Client: The target is a 4'-phosphopantetheinyl transferase family protein from an unclassified Arthrobacter.

Target sequence: MALSLSRAGGWTLLAAVVDAAPETRLGIDIEDPSRTGFDGFDALALAPAERLALRDLTADLLPAARARLWARKEAWLKMTGEGLRTAPSSVDVLECAGLRDLGPAETGLPAHLAAAVALSGPGQDAGSGGSGSS

Starting minibinder: RRRRRRRRRRRNRNGRIRVVLIAIQDLDDGRVEIYVYIEIEDPDGRPARFLLRLRARQDAVREVVVDIIDRVRERVRRQ

Here is the predicted structure of the unmutated complex.
Amino acid sequence: MALSLSRAGGWTLLAAVVDAAPETRLGIDIEDPSRTGFDGFDALALAPAERLALRDLTADLLPAARARLWARKEAWLKMTGEGLRTAPSSVDVLECAGLRDLGPAETGLPAHLAAAVALSGPGQDAGSGGSGSS
Amino acid sequence: RRRRRRRRRRRNRNGRIRVVLIAIQDLDDGRVEIYVYIEIEDPDGRPARFLLRLRARQDAVREVVVDIIDRVRERVRRQ
């Protein structure tokens, strides 16, 4: 069984994959927009394409949009097991397979909290072997 | 080759992915409200969804969550 847990804004979100294959990996994250948009956040946390996606938003929408991207990124990094070893800004979560936003209909969470789940199966990146075949 | 098939058959019996999402809201009175979303893929590949809402004391949360997960595991195994 694969498990992941996150807390924000007076809420806890837990995900479980029952009867998971041994290779199944799971990450989940929930974010409060009031806690994720600090000075320098975009440069530390967001990939170039993600920063570009925010440029058309009005200032009142930016905290929620940042929280959504951060929830995706944290869920993704939990799923891969990379954590702090990978700079968050080096991962583009706009196009990740197996990454999905979670809303009130799927969770009961209030609409102002951002949540995401990342789920992957076996047969991953062949280029990550670390053999230095270059 | 035939031995790999035997091992895969055993694992593939339970290879279906079953997702449980549990959201827990802290309430003002030391209780929690628990929302459970269960997505189960049946043998025909059609997803089934179940939504439950229940209320518990804060100190019972872990036991309730474990019970929910165990009940889902038993239901999936019976399919």

Consultant: All structures and outcomes here are computed, so every verdict reflects a prediction, not a measured affinity.

Client: What does R16Y+I22V+R73L do? Binder loop residue R16 grazes target D19. I22, in the binder's first strand, hydrogen-bonds backbone to backbone with target L14 and rests against it. R73, in the second helix, touches target M1 and V18.

Consultant: Computed binding goes down, so the start remains the working design. V22 keeps its interactions, but Y16 finds no steady partner, and both L73 and binder I69 lose target M1. Binder R77 gains a salt bridge to target D19, apparently too little compensation. No single swap can be blamed.

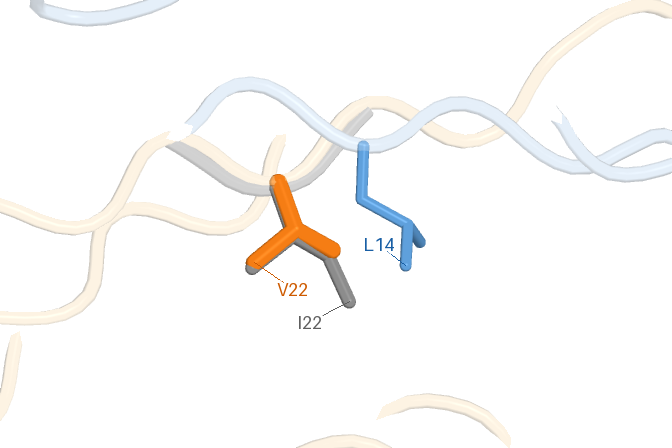
I22V beside target L14, with the old side chain gray, the new one orange and target residues blue. Here and below, any dashes link polar atoms that lie close in one sampled model; the text follows the consensus of the predictions, so the two can differ.

Client: And L21E+Q25E+V76D? In the binder's first strand, L21 lies against target A15 and L102, and Q25 against target W11. Helix residue V76 meets target D19.

Consultant: Predicted affinity is far lower, and the variant is dropped. The complex is too uncertain to read contacts from. Plausibly E21 puts charge on a greasy patch, or D76 repels target D19, but the causes are not separated.

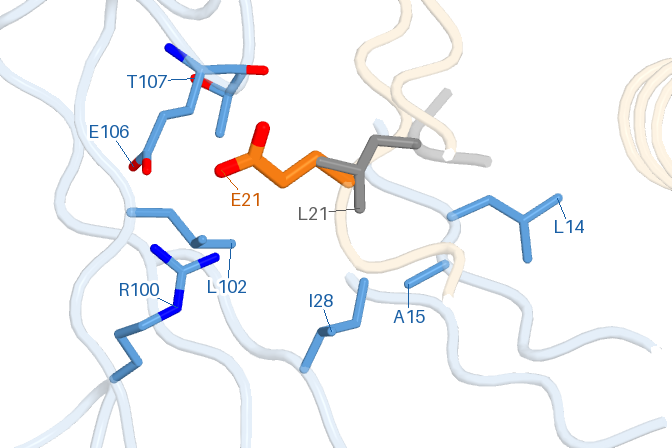
L21E amid target A15, L102 and neighboring residues.

Client: What about R73I alone, where the arginine reaches target M1 and V18?

Consultant: The predicted effect is neutral, and the working design keeps R73. Isoleucine holds target V18 and gives up M1, suggesting that this position needs neither its charge nor its full reach.

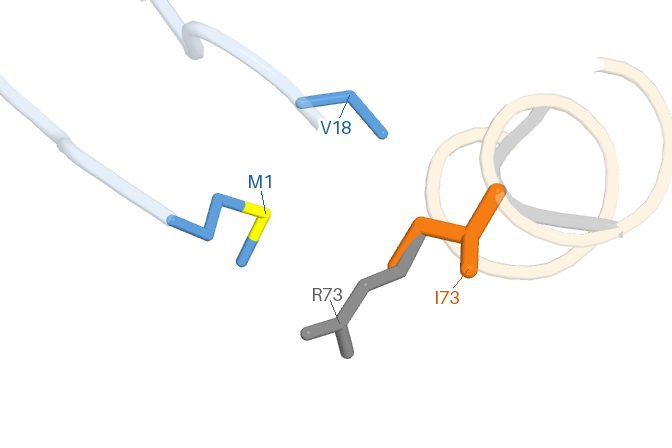
R73I with target M1 and V18.

Client: Y35, in the binder's second strand, sits against target W11 and G108. How does Y35H fare?

Consultant: Computed binding is essentially unchanged, so Y35 stays. Histidine retains both contacts, probably because a smaller flat ring can still lie against the tryptophan.

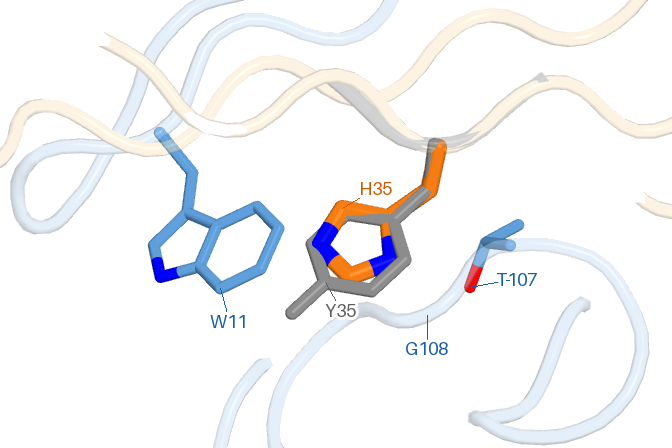
Y35H near target W11, T107 and G108.

Client: How about V19L+Q25E+E41R? Binder V19, in the first strand, skims target A16 and V17. Q25 touches target W11, and second-strand E41 has no stable partner.

Consultant: This variant outperforms in silico and becomes the working design. L19 makes light contact over a wider area, adding target A15, L26 and R100, while binder I17 picks up target L119. E25 still meets W11, and R41 has no steady contact. Fuller nonpolar packing may explain the gain, though no swap is isolated. Q25E now looks an unlikely sole cause of the earlier large drop.

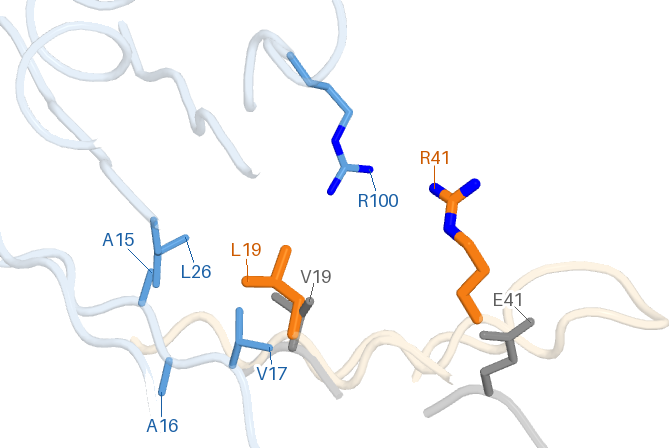
V19L and E41R with target A15, A16, V17, L26 and R100.

Client: What happens with I24T+Y35D+L51I? Binder I24 has a backbone hydrogen bond to target T12, Y35 lies against target W11 and G108, and third-strand L51 brushes target A105.

Consultant: The combination is predicted to diminish binding sharply and is discarded. T24 and I51 preserve the old contacts, but D35 loses W11. Since histidine was tolerated there, replacing the ring with a small charged group is a reasonable suspect, although the other swaps could disturb the binder's fold.

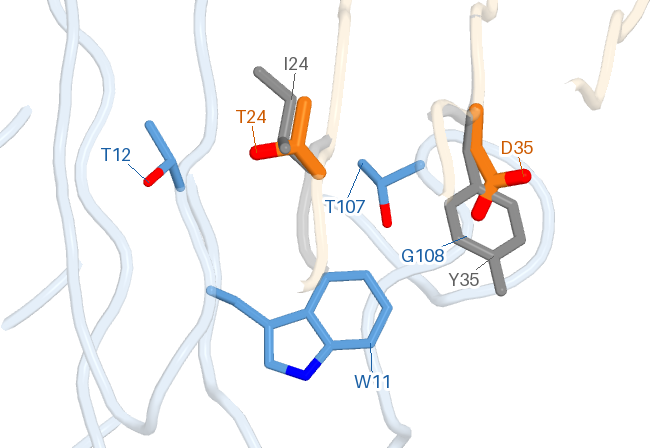
Y35D and I24T with target W11, T12, T107 and G108.

Client: V65, in the binder's second helix, only just reaches target L14. What does V65I give?

Consultant: Predicted affinity is about the same, and V65 stays. The extra carbon brings firmer contact with L14, but that evidently adds little, perhaps because binder I22 already covers this leucine.

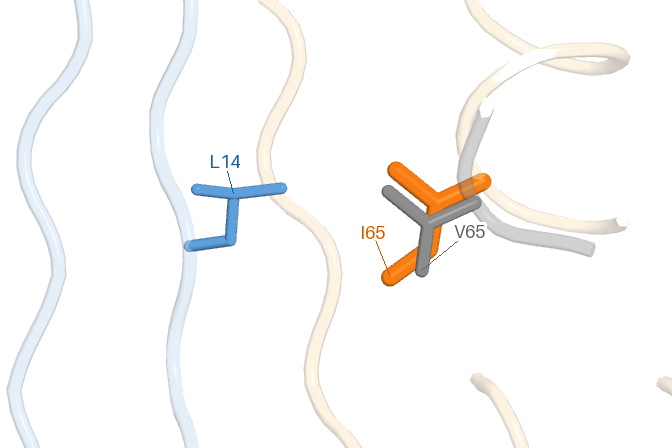
V65I next to target L14.

Client: And I69L, in the same helix, where the isoleucine touches target M1?

Consultant: It performs on a par in silico and is not adopted. Leucine keeps M1, while binder I17 slips away from target L119. Either nonpolar shape seems to suit the methionine.

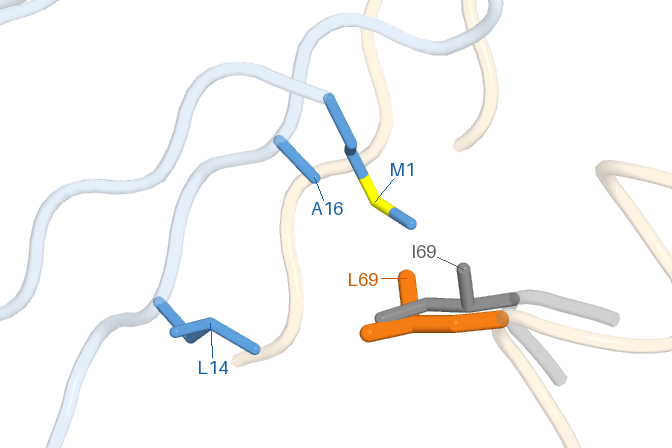
I69L with target M1, L14 and A16.

Client: P47, in the binder's third strand, has no lasting contact with the target. What is the result of P47I?

Consultant: Computed binding goes up, and I47 joins the working design. It makes no steady target contact either. Elsewhere, binder A23 trades target L109 for T107, and binder V76 leaves target D19, shifts that do not explain the gain. Isoleucine favors strands and has the backbone NH that proline lacks, so it may steady the binder's sheet.

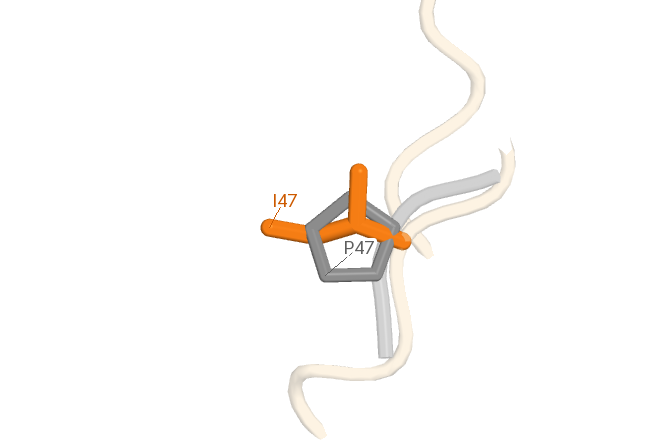
P47I, with no target residue close enough to draw.

Client: What about R18T? This first-strand arginine pairs with target V18 through the backbone.

Consultant: The swap is predicted to boost binding and is carried forward. T18 keeps the hydrogen bond and also nestles against target V18, while binder V72 loses its hold on that valine. A short, beta-branched side chain probably supports the strand and fits its partner better than a long, flexible one.

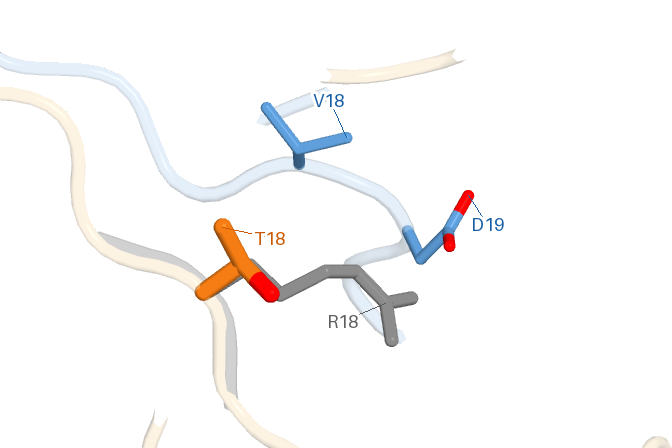
R18T beside target V18 and D19.

Client: In the working design, binder D26 forms a salt bridge with target R7 and a backbone hydrogen bond with target G10. How does D26E compare?

Consultant: Computed binding holds level, so D26 stays. Glutamate makes both interactions, which suggests this end of the strand has room for a longer acid.

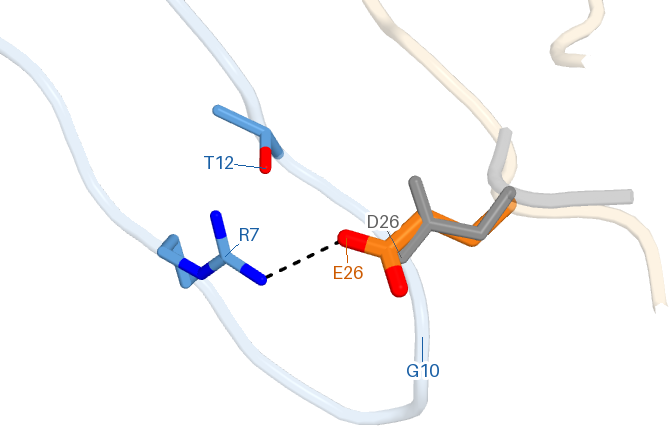
D26E with target R7, G10 and T12.

Client: And R3I+E39A+V72L? R3, in the binder's first helix, has no steady target partner. Second-strand E39 now forms a salt bridge with target R100, and V72 grazes target V18.

Consultant: The predicted effect is strongly negative, and none of these swaps is kept. I3, A39 and L72 all lack stable target contacts. Binder A23 and V76 regain target L109 and D19, respectively, and binder R41 no longer sits near the like charge of target R100. Losing the salt bridge may outweigh all that, but the other swaps could contribute.

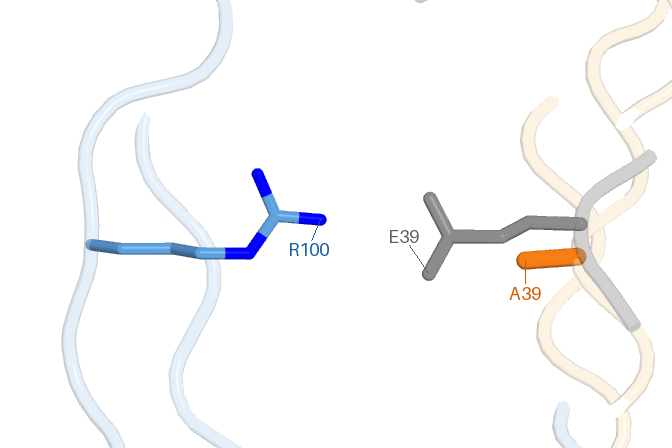
E39A near target R100.

Client: What of I24V+D26Q+E39L? Binder I24 bonds to the backbone of target T12. D26 pairs with target G10 and R7, and E39 with target R100.

Consultant: This variant underperforms in silico, leaving the working design as it is. The backbone bonds survive, but both salt bridges disappear. Again binder A23 regains target L109 and R41 is no longer close to R100. The shared loss of E39 points toward its charge pairing, without proving it.

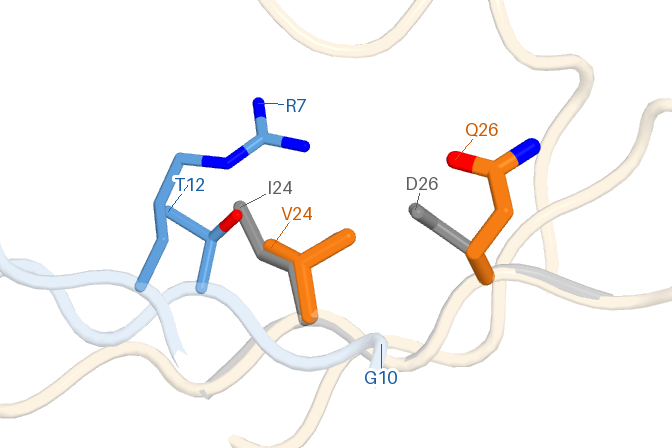
I24V and D26Q with target R7, G10 and T12.

Client: Binder R73 now touches only target V18. What does R73Q do?

Consultant: Predicted affinity hardly moves, and R73 remains. Glutamine keeps that contact, and binder V72 settles against the valine again. As with isoleucine, the carbons of the side chain seem sufficient.

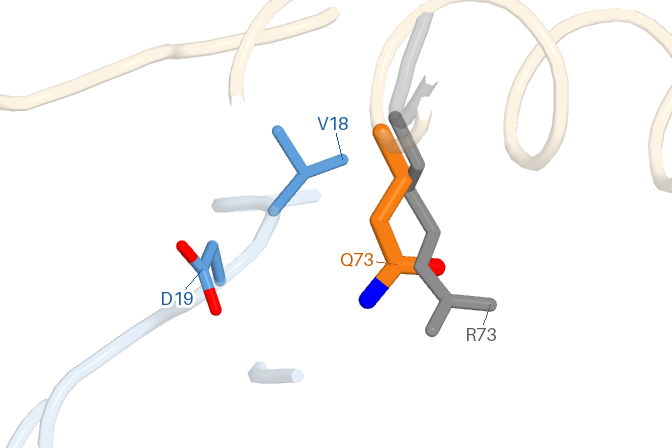
R73Q with target V18 and D19.

Client: How about D26E+I69L+R73Q together? Binder D26 engages target R7 and G10, I69 meets target M1, and R73 meets target V18.

Consultant: The predicted effect is neutral, so the variant is set aside. L69 and Q73 retain their partners, and binder V72 returns to target V18. E26 keeps its backbone bond but not the bridge to R7, suggesting that this salt bridge is dispensable.

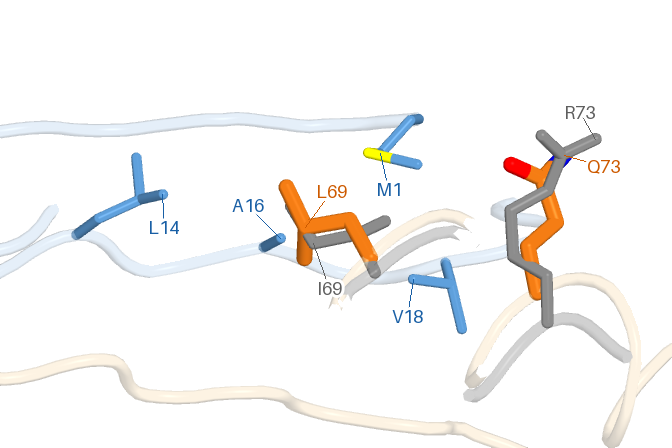
I69L and R73Q with target M1, L14, A16 and V18.

Client: And I24V by itself, at the backbone link to target T12?

Consultant: Computed binding stays much the same, and I24 is retained. Valine is also beta-branched and preserves the hydrogen bond. That makes it a less likely cause of the decline with I24V+D26Q+E39L, and adds to the suspicion on E39L.

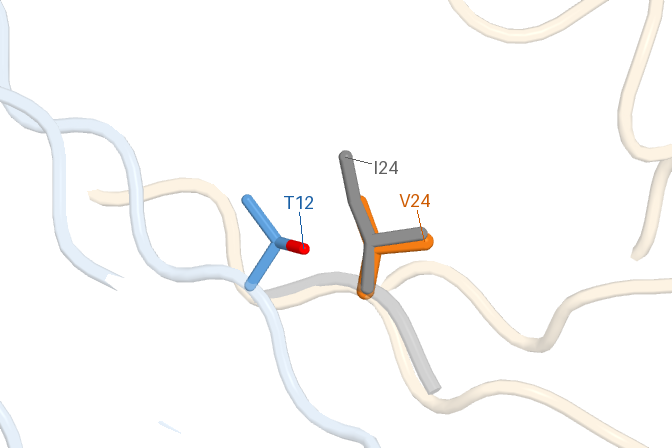
I24V beside target T12.

Client: Binder V20, in the first strand, shares backbone hydrogen bonding with target A16. What does V20Y do?

Consultant: Predicted affinity is lower, so V20 stays. Tyrosine keeps the bond and presses against target A16 and V18, while binder L19 and A23 gain contact with target V17 and L109, respectively. However, binder T18 loses both its backbone bond and its packing with V18, and binder I69 loses target M1. The bulky ring likely wedges that end of the interface open.

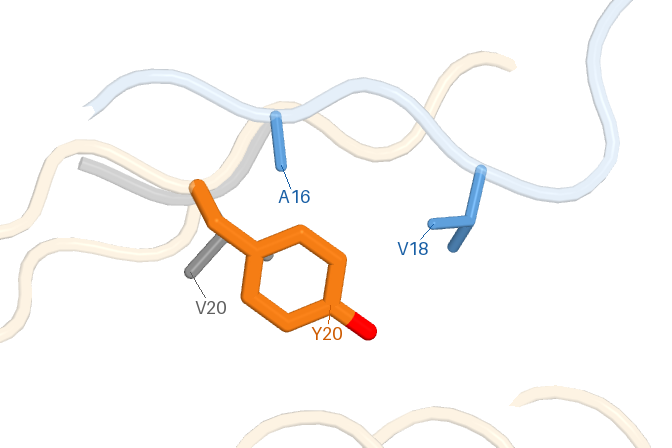
V20Y with target A16 and V18.

Client: What about A48T, at a third-strand binder position with no steady target contact?

Consultant: The variant comes out even in silico and is not kept. T48 finds no stable partner either. Binder T18 gains hydrogen bonds to target D19, and binder A23 touches target L109, without any clear predicted benefit.

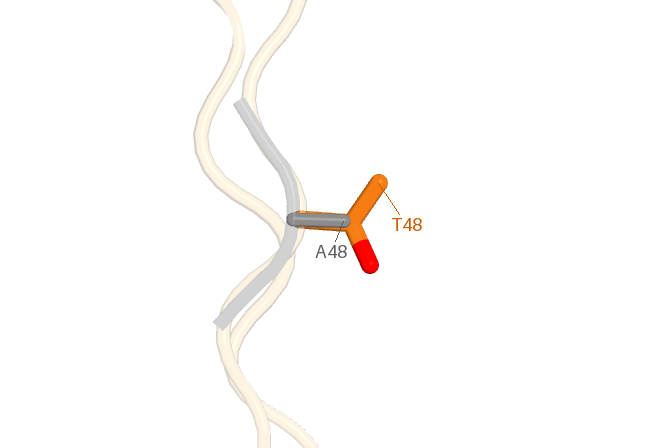
A48T, with no target residue near enough to show.

Client: Which design comes out best overall?

Consultant: The working design, carrying R18T+V19L+Q25E+E41R+P47I. Its predicted affinity is far higher than that of the start, and its modelled interface is confident.

Final sequence: RRRRRRRRRRRNRNGRITLVLIAIEDLDDGRVEIYVYIEIRDPDGRIARFLLRLRARQDAVREVVVDIIDRVRERVRRQ

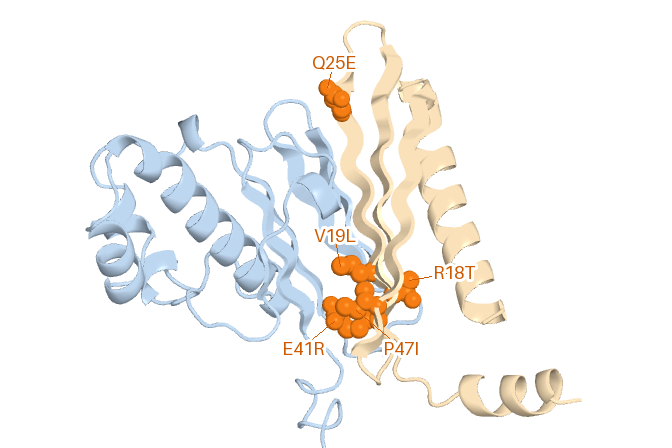
The final complex, with the target pale blue, the binder pale orange and side chains that differ from the start as orange spheres.

Client: So what does this target want from a binder?

Consultant: The predictions favor a strand that extends the target's sheet. Binder positions 18, 20, 22, 24 and 26 pair through the backbone with target V18, A16, L14, T12 and G10, respectively. Compact, beta-branched side chains suit most of this run: threonine at 18, valine at 20, isoleucine at 22, and isoleucine or valine at 24. Either acid serves at 26.

Around that strand, the models favor nonpolar contact, with binder L21 against target A15 and L102, and binder A23, E25 and a ring at 35 around target W11. An acid at binder position 39 appears useful opposite target R100, though the evidence comes only from combined swaps. Binder helix positions 65, 69 and 73 tolerate the alternatives tried singly, and isoleucine beats proline at 47, perhaps by supporting the fold.

The clearest thing to avoid is a bulky ring at binder position 20. Acids at 21, 35 or 76, and removal of the acid at 39, also deserve caution, since each appears only in combinations with lower predicted affinity.